The target was bovine fibroblast growth factor 18.

Target sequence: EENVDFRIHVENQTRARDDVSRKQLRLYQLYSRTSGKHIQVLGRRISARGEDGDKYAQLLVETDTFGSQVRIKGKETEFYLCMNRKGKLVGKPDGTSKECVFIEKVLENNYTALMSAKYSGWYVGFTKKGRPRKGPKTRENQQDVHFMKRYPKGQAELQKPFKYTTVTKRSRRIRPTHPG

Starting binder sequence: ELERLIREDEELIARMNAEFDRMAEETDRIYEEQGDDDGNEEGMRAWDRLMEAVMRMVAVMLRYRRRLAQQ

Modelled complex:
Amino acid sequence: EENVDFRIHVENQTRARDDVSRKQLRLYQLYSRTSGKHIQVLGRRISARGEDGDKYAQLLVETDTFGSQVRIKGKETEFYLCMNRKGKLVGKPDGTSKECVFIEKVLENNYTALMSAKYSGWYVGFTKKGRPRKGPKTRENQQDVHFMKRYPKGQAELQKPFKYTTVTKRSRRIRPTHPG
Amino acid sequence: ELERLIREDEELIARMNAEFDRMAEETDRIYEEQGDDDGNEEGMRAWDRLMEAVMRMVAVMLRYRRRLAQQ
Repeated sequence: EENVDFRIHVENQTRARDDVSRKQLRLYQLYSRTSGKHIQVLGRRISARGEDGDKYAQLLVETDTFGSQVRIKGKETEFYLCMNRKGKLVGKPDGTSKECVFIEKVLENNYTALMSAKYSGWYVGFTKKGRPRKGPKTRENQQDVHFMKRYPKGQAELQKPFKYTTVTKRSRRIRPTHPG
Repeated sequence: ELERLIREDEELIARMNAEFDRMAEETDRIYEEQGDDDGNEEGMRAWDRLMEAVMRMVAVMLRYRRRLAQQ
């Protein structure tokens, strides 16, 4: 009756094995130059209305060491920031789709733009009120697609290789638990 | 007890998602009809109301997740 928990552990183990040698994981906020607030992953919905320190604005960013490809997960909700085929930003609990992969571009003055890896030329962007822009209406040179990375105090960048995941094996081994 | 609360949260989330979807469609319609810029006052009000509903739903989703972890 705990099949969901067991499946989650198996999926995590499989994912870690597939990517074990080449992922980096970073925790930061993305400040929108247009809204003056931070990107929030609010389950299925995405906005840029987060104040500094907002728990929904804490992002776990998985970065591919071979390139600038990232997957962005809201730390609190555990949904991934994705862009669908209509250019709409949506949150998804399963971030394995290429729709949830973005190419991180570091612009002059150290601002960051995020281009869809699947829908080339479409960027993550927000209005002054923090409403998502549709991808087809975005361009790299627009302020509404420019972000500043803001790291938590006392943390810079964490690099976490996934090739050793004893926690998954240990969780399954130590306490599959007296099934109850 | 806990199982009943979990089912209640599931039902509440389903109802809130339906209401949210309706509000999101209405917000999109207003922006499509009146312009997708910052001068669309009606659109911006609809967006604010939608975001208030989203924040309430996220709180319920997180409560639901905490209750599932207690099982």

All structures here were predicted, and all binding changes were computed from them rather than measured.

## Design 1: W47F+M51A

In the binder's second helix, W47 lay against target S47 and K129 through P132, hydrogen-bonding to the K129 backbone, while M51 touched target S47 and R49. Together the mutations were predicted to weaken binding slightly. F47 kept target R131 and P132, and both new residues reached target R45. The lost indole hydrogen bond or reduced bulk may have been responsible.

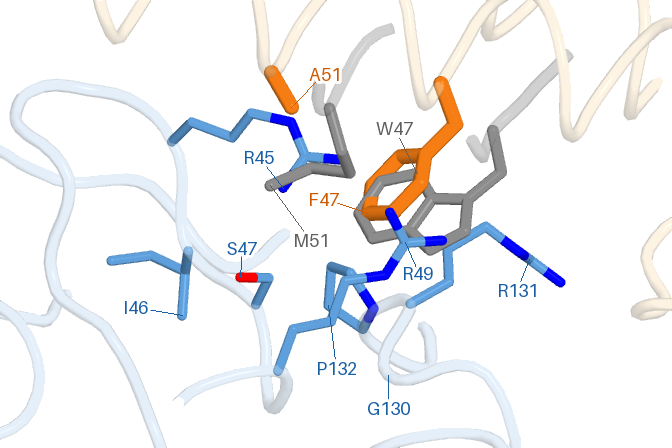
W47F+M51A, with old side chains in gray, new ones in orange and target residues, including R45, R49 and R131, in blue. In every panel, a dashed line is a polar contact in that particular model; some don't hold up in repeat predictions, and the text doesn't count them.

## Design 2: W47F+L62Q

The same tryptophan mutation was paired with one at L62, farther along the second helix, which touched target Y56 and E76. This combination was predicted to be damaging. Q62 hydrogen-bonded to target E76 but left Y56, and F47 could not bond to the target K129 backbone. Either loss could have contributed.

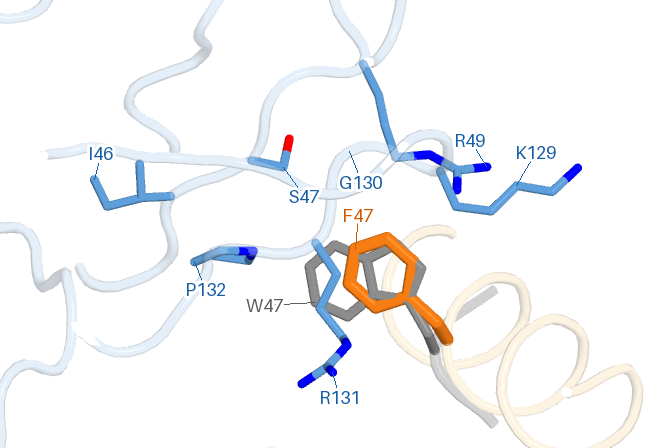
W47F beside target R49 and K129 through P132.

## Design 3: D38Q+W47Q

Glutamine replaced both W47 and the binder's loop residue D38, which rested on target K128. The predicted effect was severely damaging. The binder could not be placed reliably, so no new contacts could be assigned. Losing the broad aromatic surface at position 47 was one plausible cause.

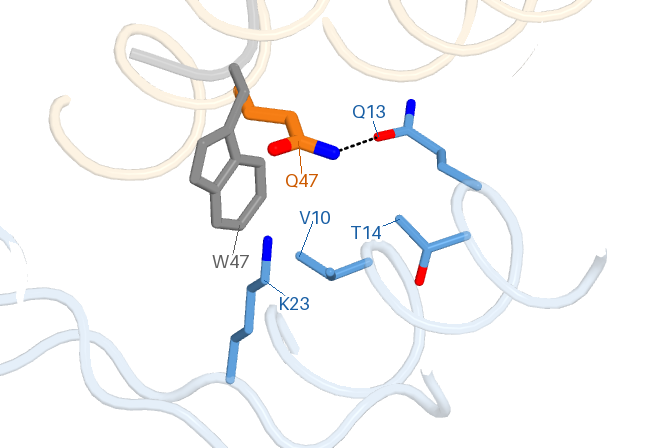
W47Q with target V10, Q13, T14 and K23, the parent overlaid on the new pose.

## Design 4: A24E+V54I

A24, in the binder's first helix, only grazed target R45, while V54, in the second, contacted target L42 and R45. The pair was predicted to be tolerated but was not kept. E24 formed salt bridges with target R45 and K88, and I54 retained valine's partners. Losses elsewhere, including the bridge from binder D48 to target K129, may have offset the gains.

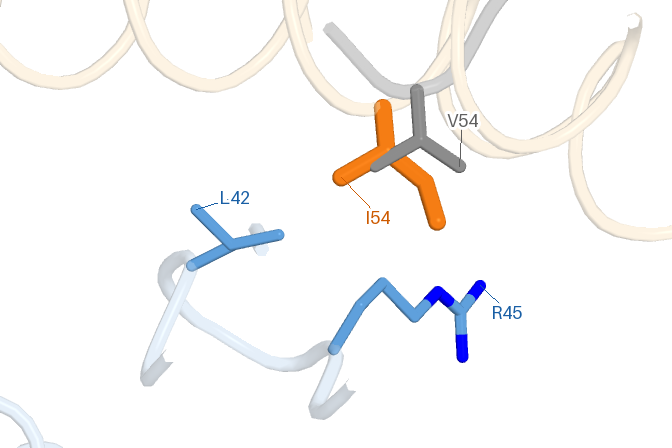
V54I next to target L42 and R45.

## Design 5: M44N

M44, in the binder's second helix, leaned on target K129. Asparagine was predicted to strengthen binding, and this design became the parent. N44 touched the same lysine. A small polar side chain may have suited that charged neighbor, but the contacts did not explain the gain.

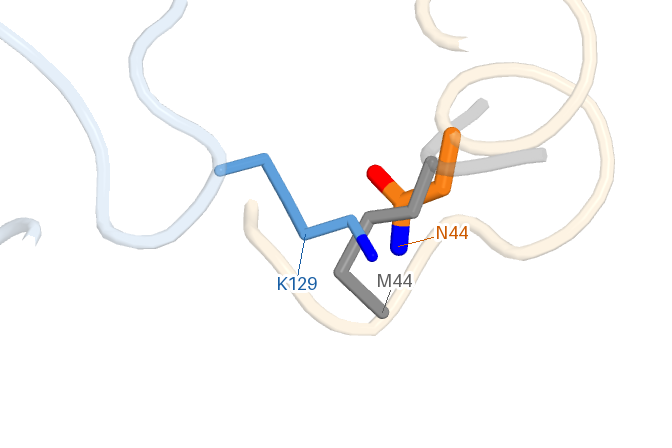
M44N beside target K129.

## Design 6: V54S+M55I

Binder V54 sat against target L42 and R45, and its neighbor M55 against target L42 and Y56. The mutations were predicted to be advantageous, and both were carried forward. The binder shifted, with S54 hydrogen-bonding to the backbone of target L42, R44 and R45, while I55 kept methionine's partners. Binder Y31 and D38 gained hydrogen bonds to target R131 and T127, respectively. A small hydroxyl probably suited the target loop's backbone, although neither mutation was tested alone.

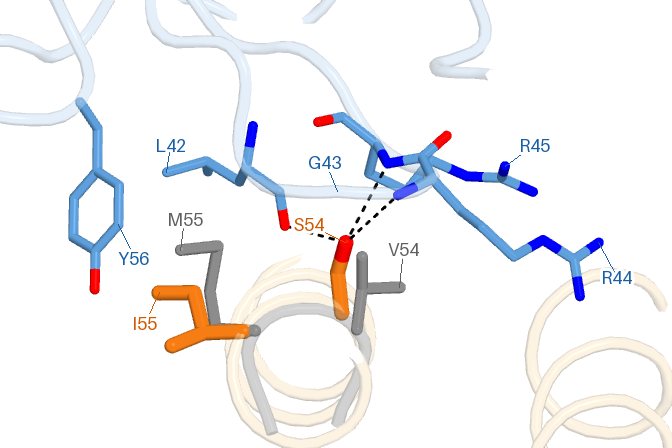
V54S+M55I with target L42 through R45 and Y56, the parent overlaid.

## Design 7: D36E

In the binder's loop, D36 formed salt bridges with target R131 and K137. Lengthening it was predicted to be neutral, and the parent stayed. E36 held target R131 through a salt bridge and its own backbone but left K137, suggesting that the arginine pairing sufficed.

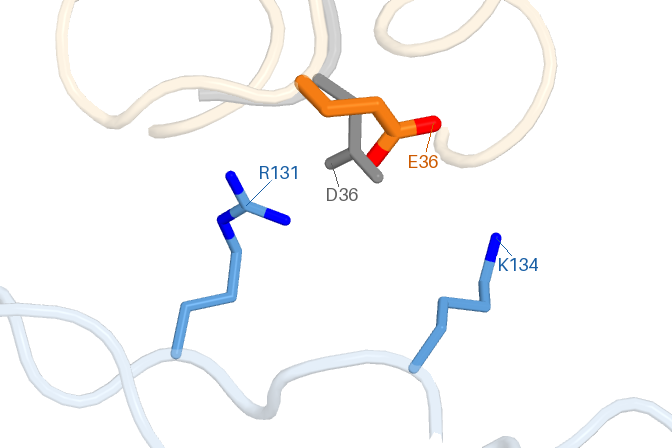
D36E near target R131 and K134, the parent overlaid.

## Design 8: Y31F+D48E

Y31, in the binder's first helix, lay against target R131 and hydrogen-bonded to it. D48, in the second, paired with target R49. Predicted binding hardly changed, and the design was set aside. F31 kept the packing without the hydrogen bond, and E48 kept the salt bridge. A new bridge from binder D38 to target R131 may have compensated.

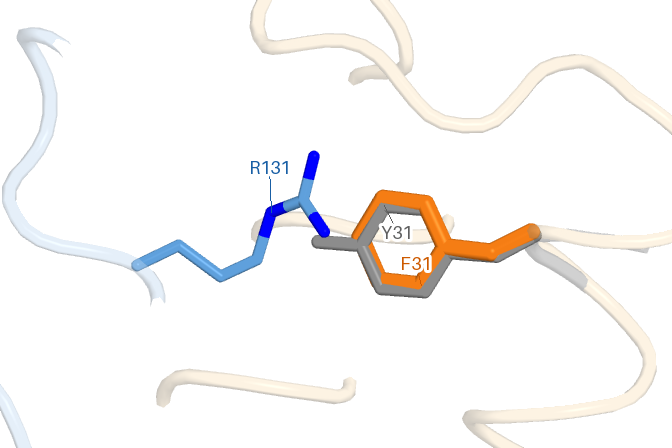
Y31F against target R131, the parent overlaid.

## Design 9: Y31F

Here the only change removed the Y31 hydroxyl, beside target R131. This was predicted to weaken binding greatly. F31 still touched the arginine, but binder D38 lost packing against target T127 and a hydrogen bond to K129. Comparison with design 8 suggested that D48E had cushioned the mutation, though the contacts did not fully explain so large a difference.

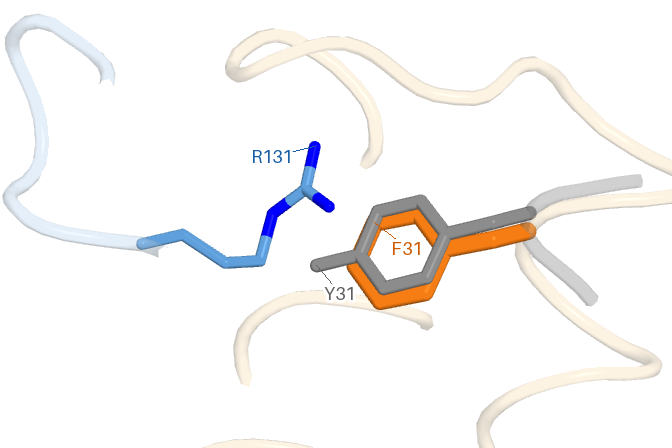
Y31F beside target R131.

## Design 10: W47F+L62Q

This pair returned on the current parent, where W47 touched target R45, R131 and P132, and L62 touched target E78. It was now predicted to be tolerated, though not adopted. F47 retained tryptophan's partners and added target S47 and R49, while Q62 bonded to the target E76 backbone. The parent already lacked the indole bond to target K129, perhaps leaving less to lose.

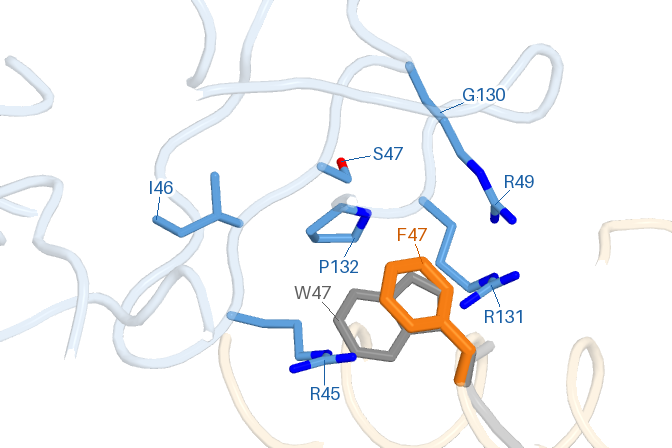
W47F among target R45, S47, R49, R131 and P132, the parent overlaid.

## Design 11: A24E+L62Q

Binder A24 scarcely reached target R45, and L62 rested on target E78. The prediction was essentially unchanged, so the parent remained. E24 bridged to target R44, R45 and K88, and Q62 again bonded to the target E76 backbone. Lost packing by binder F20 and V58 may have cancelled any benefit.

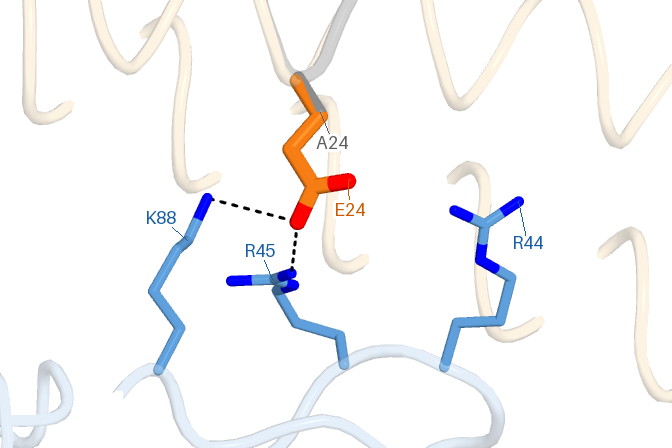
A24E with target R44, R45 and K88.

## Design 12: D48Q+V58M

Along the binder's second helix, D48 paired with target R49, and V58 nestled against target T77 and F79. These mutations were predicted to weaken binding. Q48 made only a hydrogen bond to the arginine. M58 added target G43, while binder I55 lost target Y56. The missing charge or the longer side chain could have been the cause.

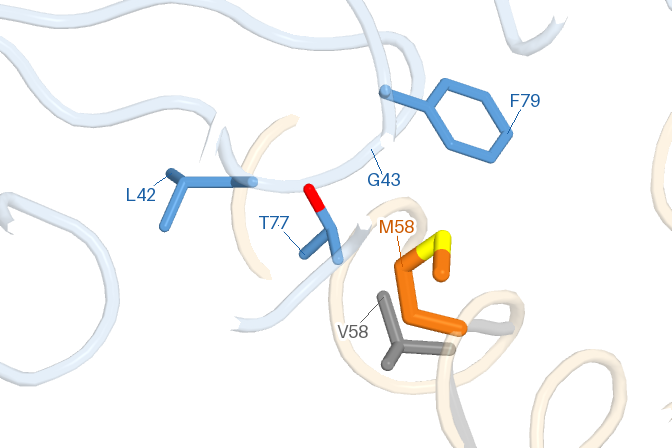
V58M near target G43, T77 and F79, the parent overlaid.

## Design 13: D36W

Tryptophan replaced the loop aspartate that bridged to target R131 and K137. The mutation was predicted to be damaging. W36 lay against target R131 and K134, and its backbone bonded to R131 and R133. These contacts apparently did not repay the lost salt bridges and the disturbance to binder Y31, D38 and W47.

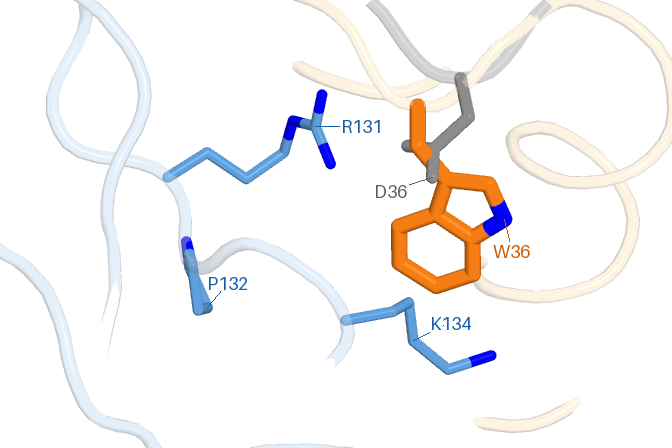
D36W with target R131, P132 and K134, the parent overlaid.

## Design 14: W47K

Lysine took the place of the binder ring that touched target R45, R131 and P132. Much weaker binding was predicted. The binder moved, and K47 retained only target R45 while sitting close to target R49. Removing the ring and placing a positive charge among arginines probably both hurt.

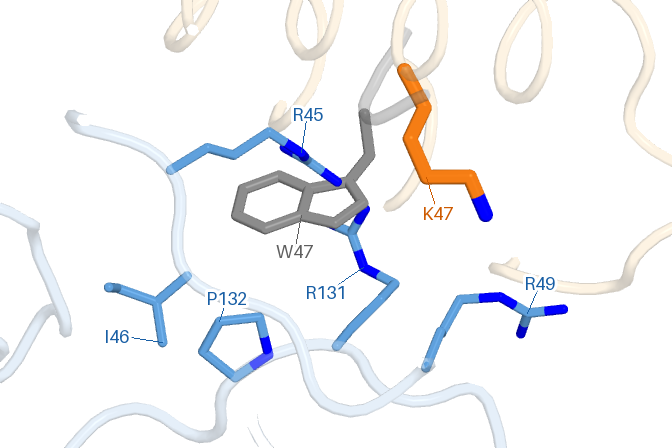
W47K among target R45, R49, R131 and P132.

## Design 15: M51E

In the parent's second helix, M51 contacted target L42. Glutamate was predicted to be tolerated but was not retained. E51 kept that contact, hydrogen-bonded to target S47 and bridged to target R49. The cost of stripping water from a carboxylate may have balanced these gains.

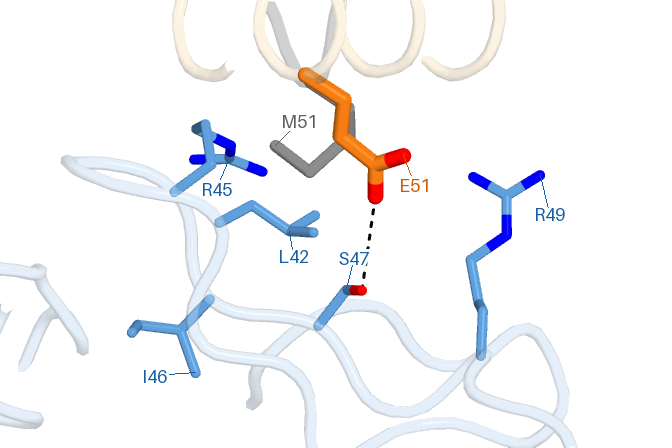
M51E beside target L42, S47 and R49.

## Design 16: D36E+W47F

Binder D36 paired with target R131 and K137, while W47 covered target R45, R131 and P132. The combination was predicted to be neutral, leaving the parent in place. E36 bonded to target R131 through its own backbone, and F47 kept target R131 and P132. Preserving an acid and an aromatic ring seemed sufficient, even without the original salt bridges.

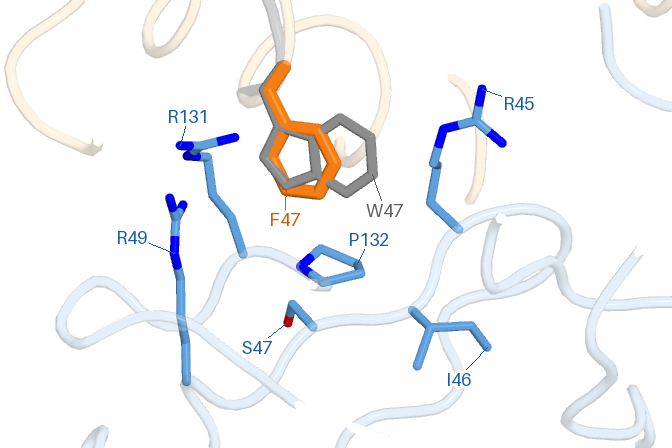
W47F near target R45, R131 and P132, the parent overlaid.

## Design 17: Y31Q+D38Y

Binder Y31 held target R131, and D38 hydrogen-bonded to target T127 and the backbone of K128 and K129. Replacing both was predicted to be highly damaging. In a shifted pose, Q31 only brushed target P132 and K134, while Y38 bonded to target R45 and touched R131. Giving up both the ring at 31 and the aspartate's hydrogen bonds probably loosened the hold on this target loop.

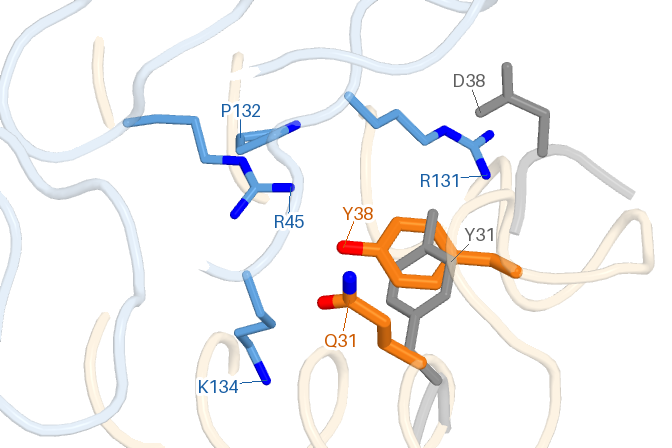
Y31Q+D38Y with target R45, R131, P132 and K134, the parent overlaid.

## Design 18: D48E+M57L

In the binder's second helix, D48 bridged to target R49, and M57 lay against target R44. The pair was predicted to strengthen binding and became the new parent. E48 and L57 kept those partners, while binder D38, W47 and S54 gained contacts with target R131, G130 and L42, respectively. The interface may have settled more snugly, but neither mutation could be credited alone.

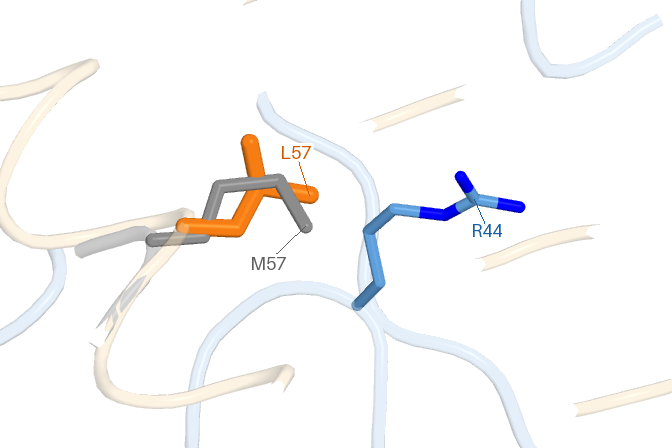
M57L against target R44, the parent overlaid.

## Design 19: D38G+W47F

Binder D38 engaged target T127 through K129 and R131, while W47 touched target S47, R49 and G130 through P132. The mutations were predicted to be damaging. G38 made no lasting contact, whereas F47 kept all of tryptophan's partners and added target R45. That pointed to the lost aspartate, although its effect was not isolated.

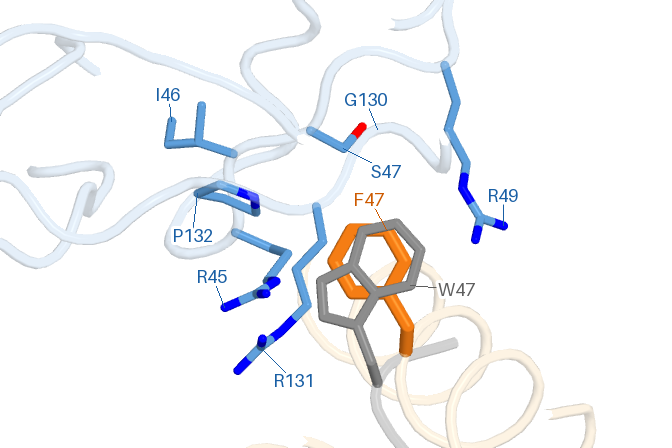
W47F among target R45, S47, R49 and G130 through P132.

## What the predictions favored

Design 18 was best overall, carrying M44N+D48E+V54S+M55I+M57L. It was predicted to bind far more strongly than the start, with a confidently modelled interface.

Final binder sequence: ELERLIREDEELIARMNAEFDRMAEETDRIYEEQGDDDGNEEGNRAWERLMEASIRLVAVMLRYRRRLAQQ

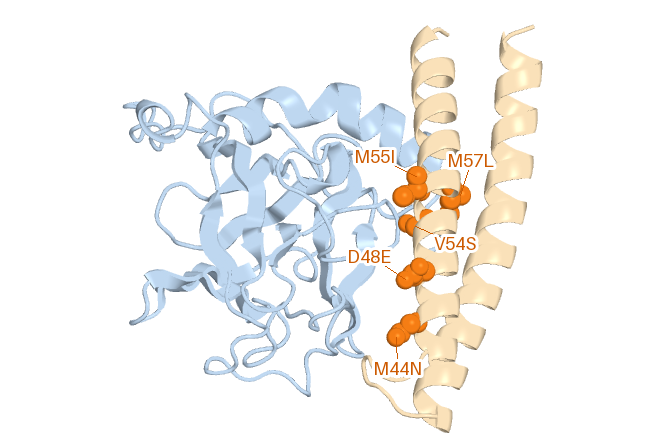
The final complex, with the target in pale blue, the binder in pale orange and mutated side chains as orange spheres.

The predictions favored a binder that held two basic target loops, L42 to R49 and T127 to P132. An aromatic ring at binder position 47 spanned them, with tryptophan safest and phenylalanine sometimes tolerated. The second loop was best met by binder Y31, D38 and an acid at 36, with asparagine preferred to methionine at 44. Along the first, the favored binder placed an acid at 48 against target R49, a small hydroxyl at 54 against the backbone, and nonpolar side chains at 55, 57 and 58, though that evidence came from paired mutations.

Extra salt bridges from binder positions 24 and 51 brought no predicted gain. The predictions argued against lysine at 47, tryptophan at 36 and Y31F on its own. Less directly, they also disfavored glutamine at 31, 47 or 48, methionine at 58, and every tested replacement of D38.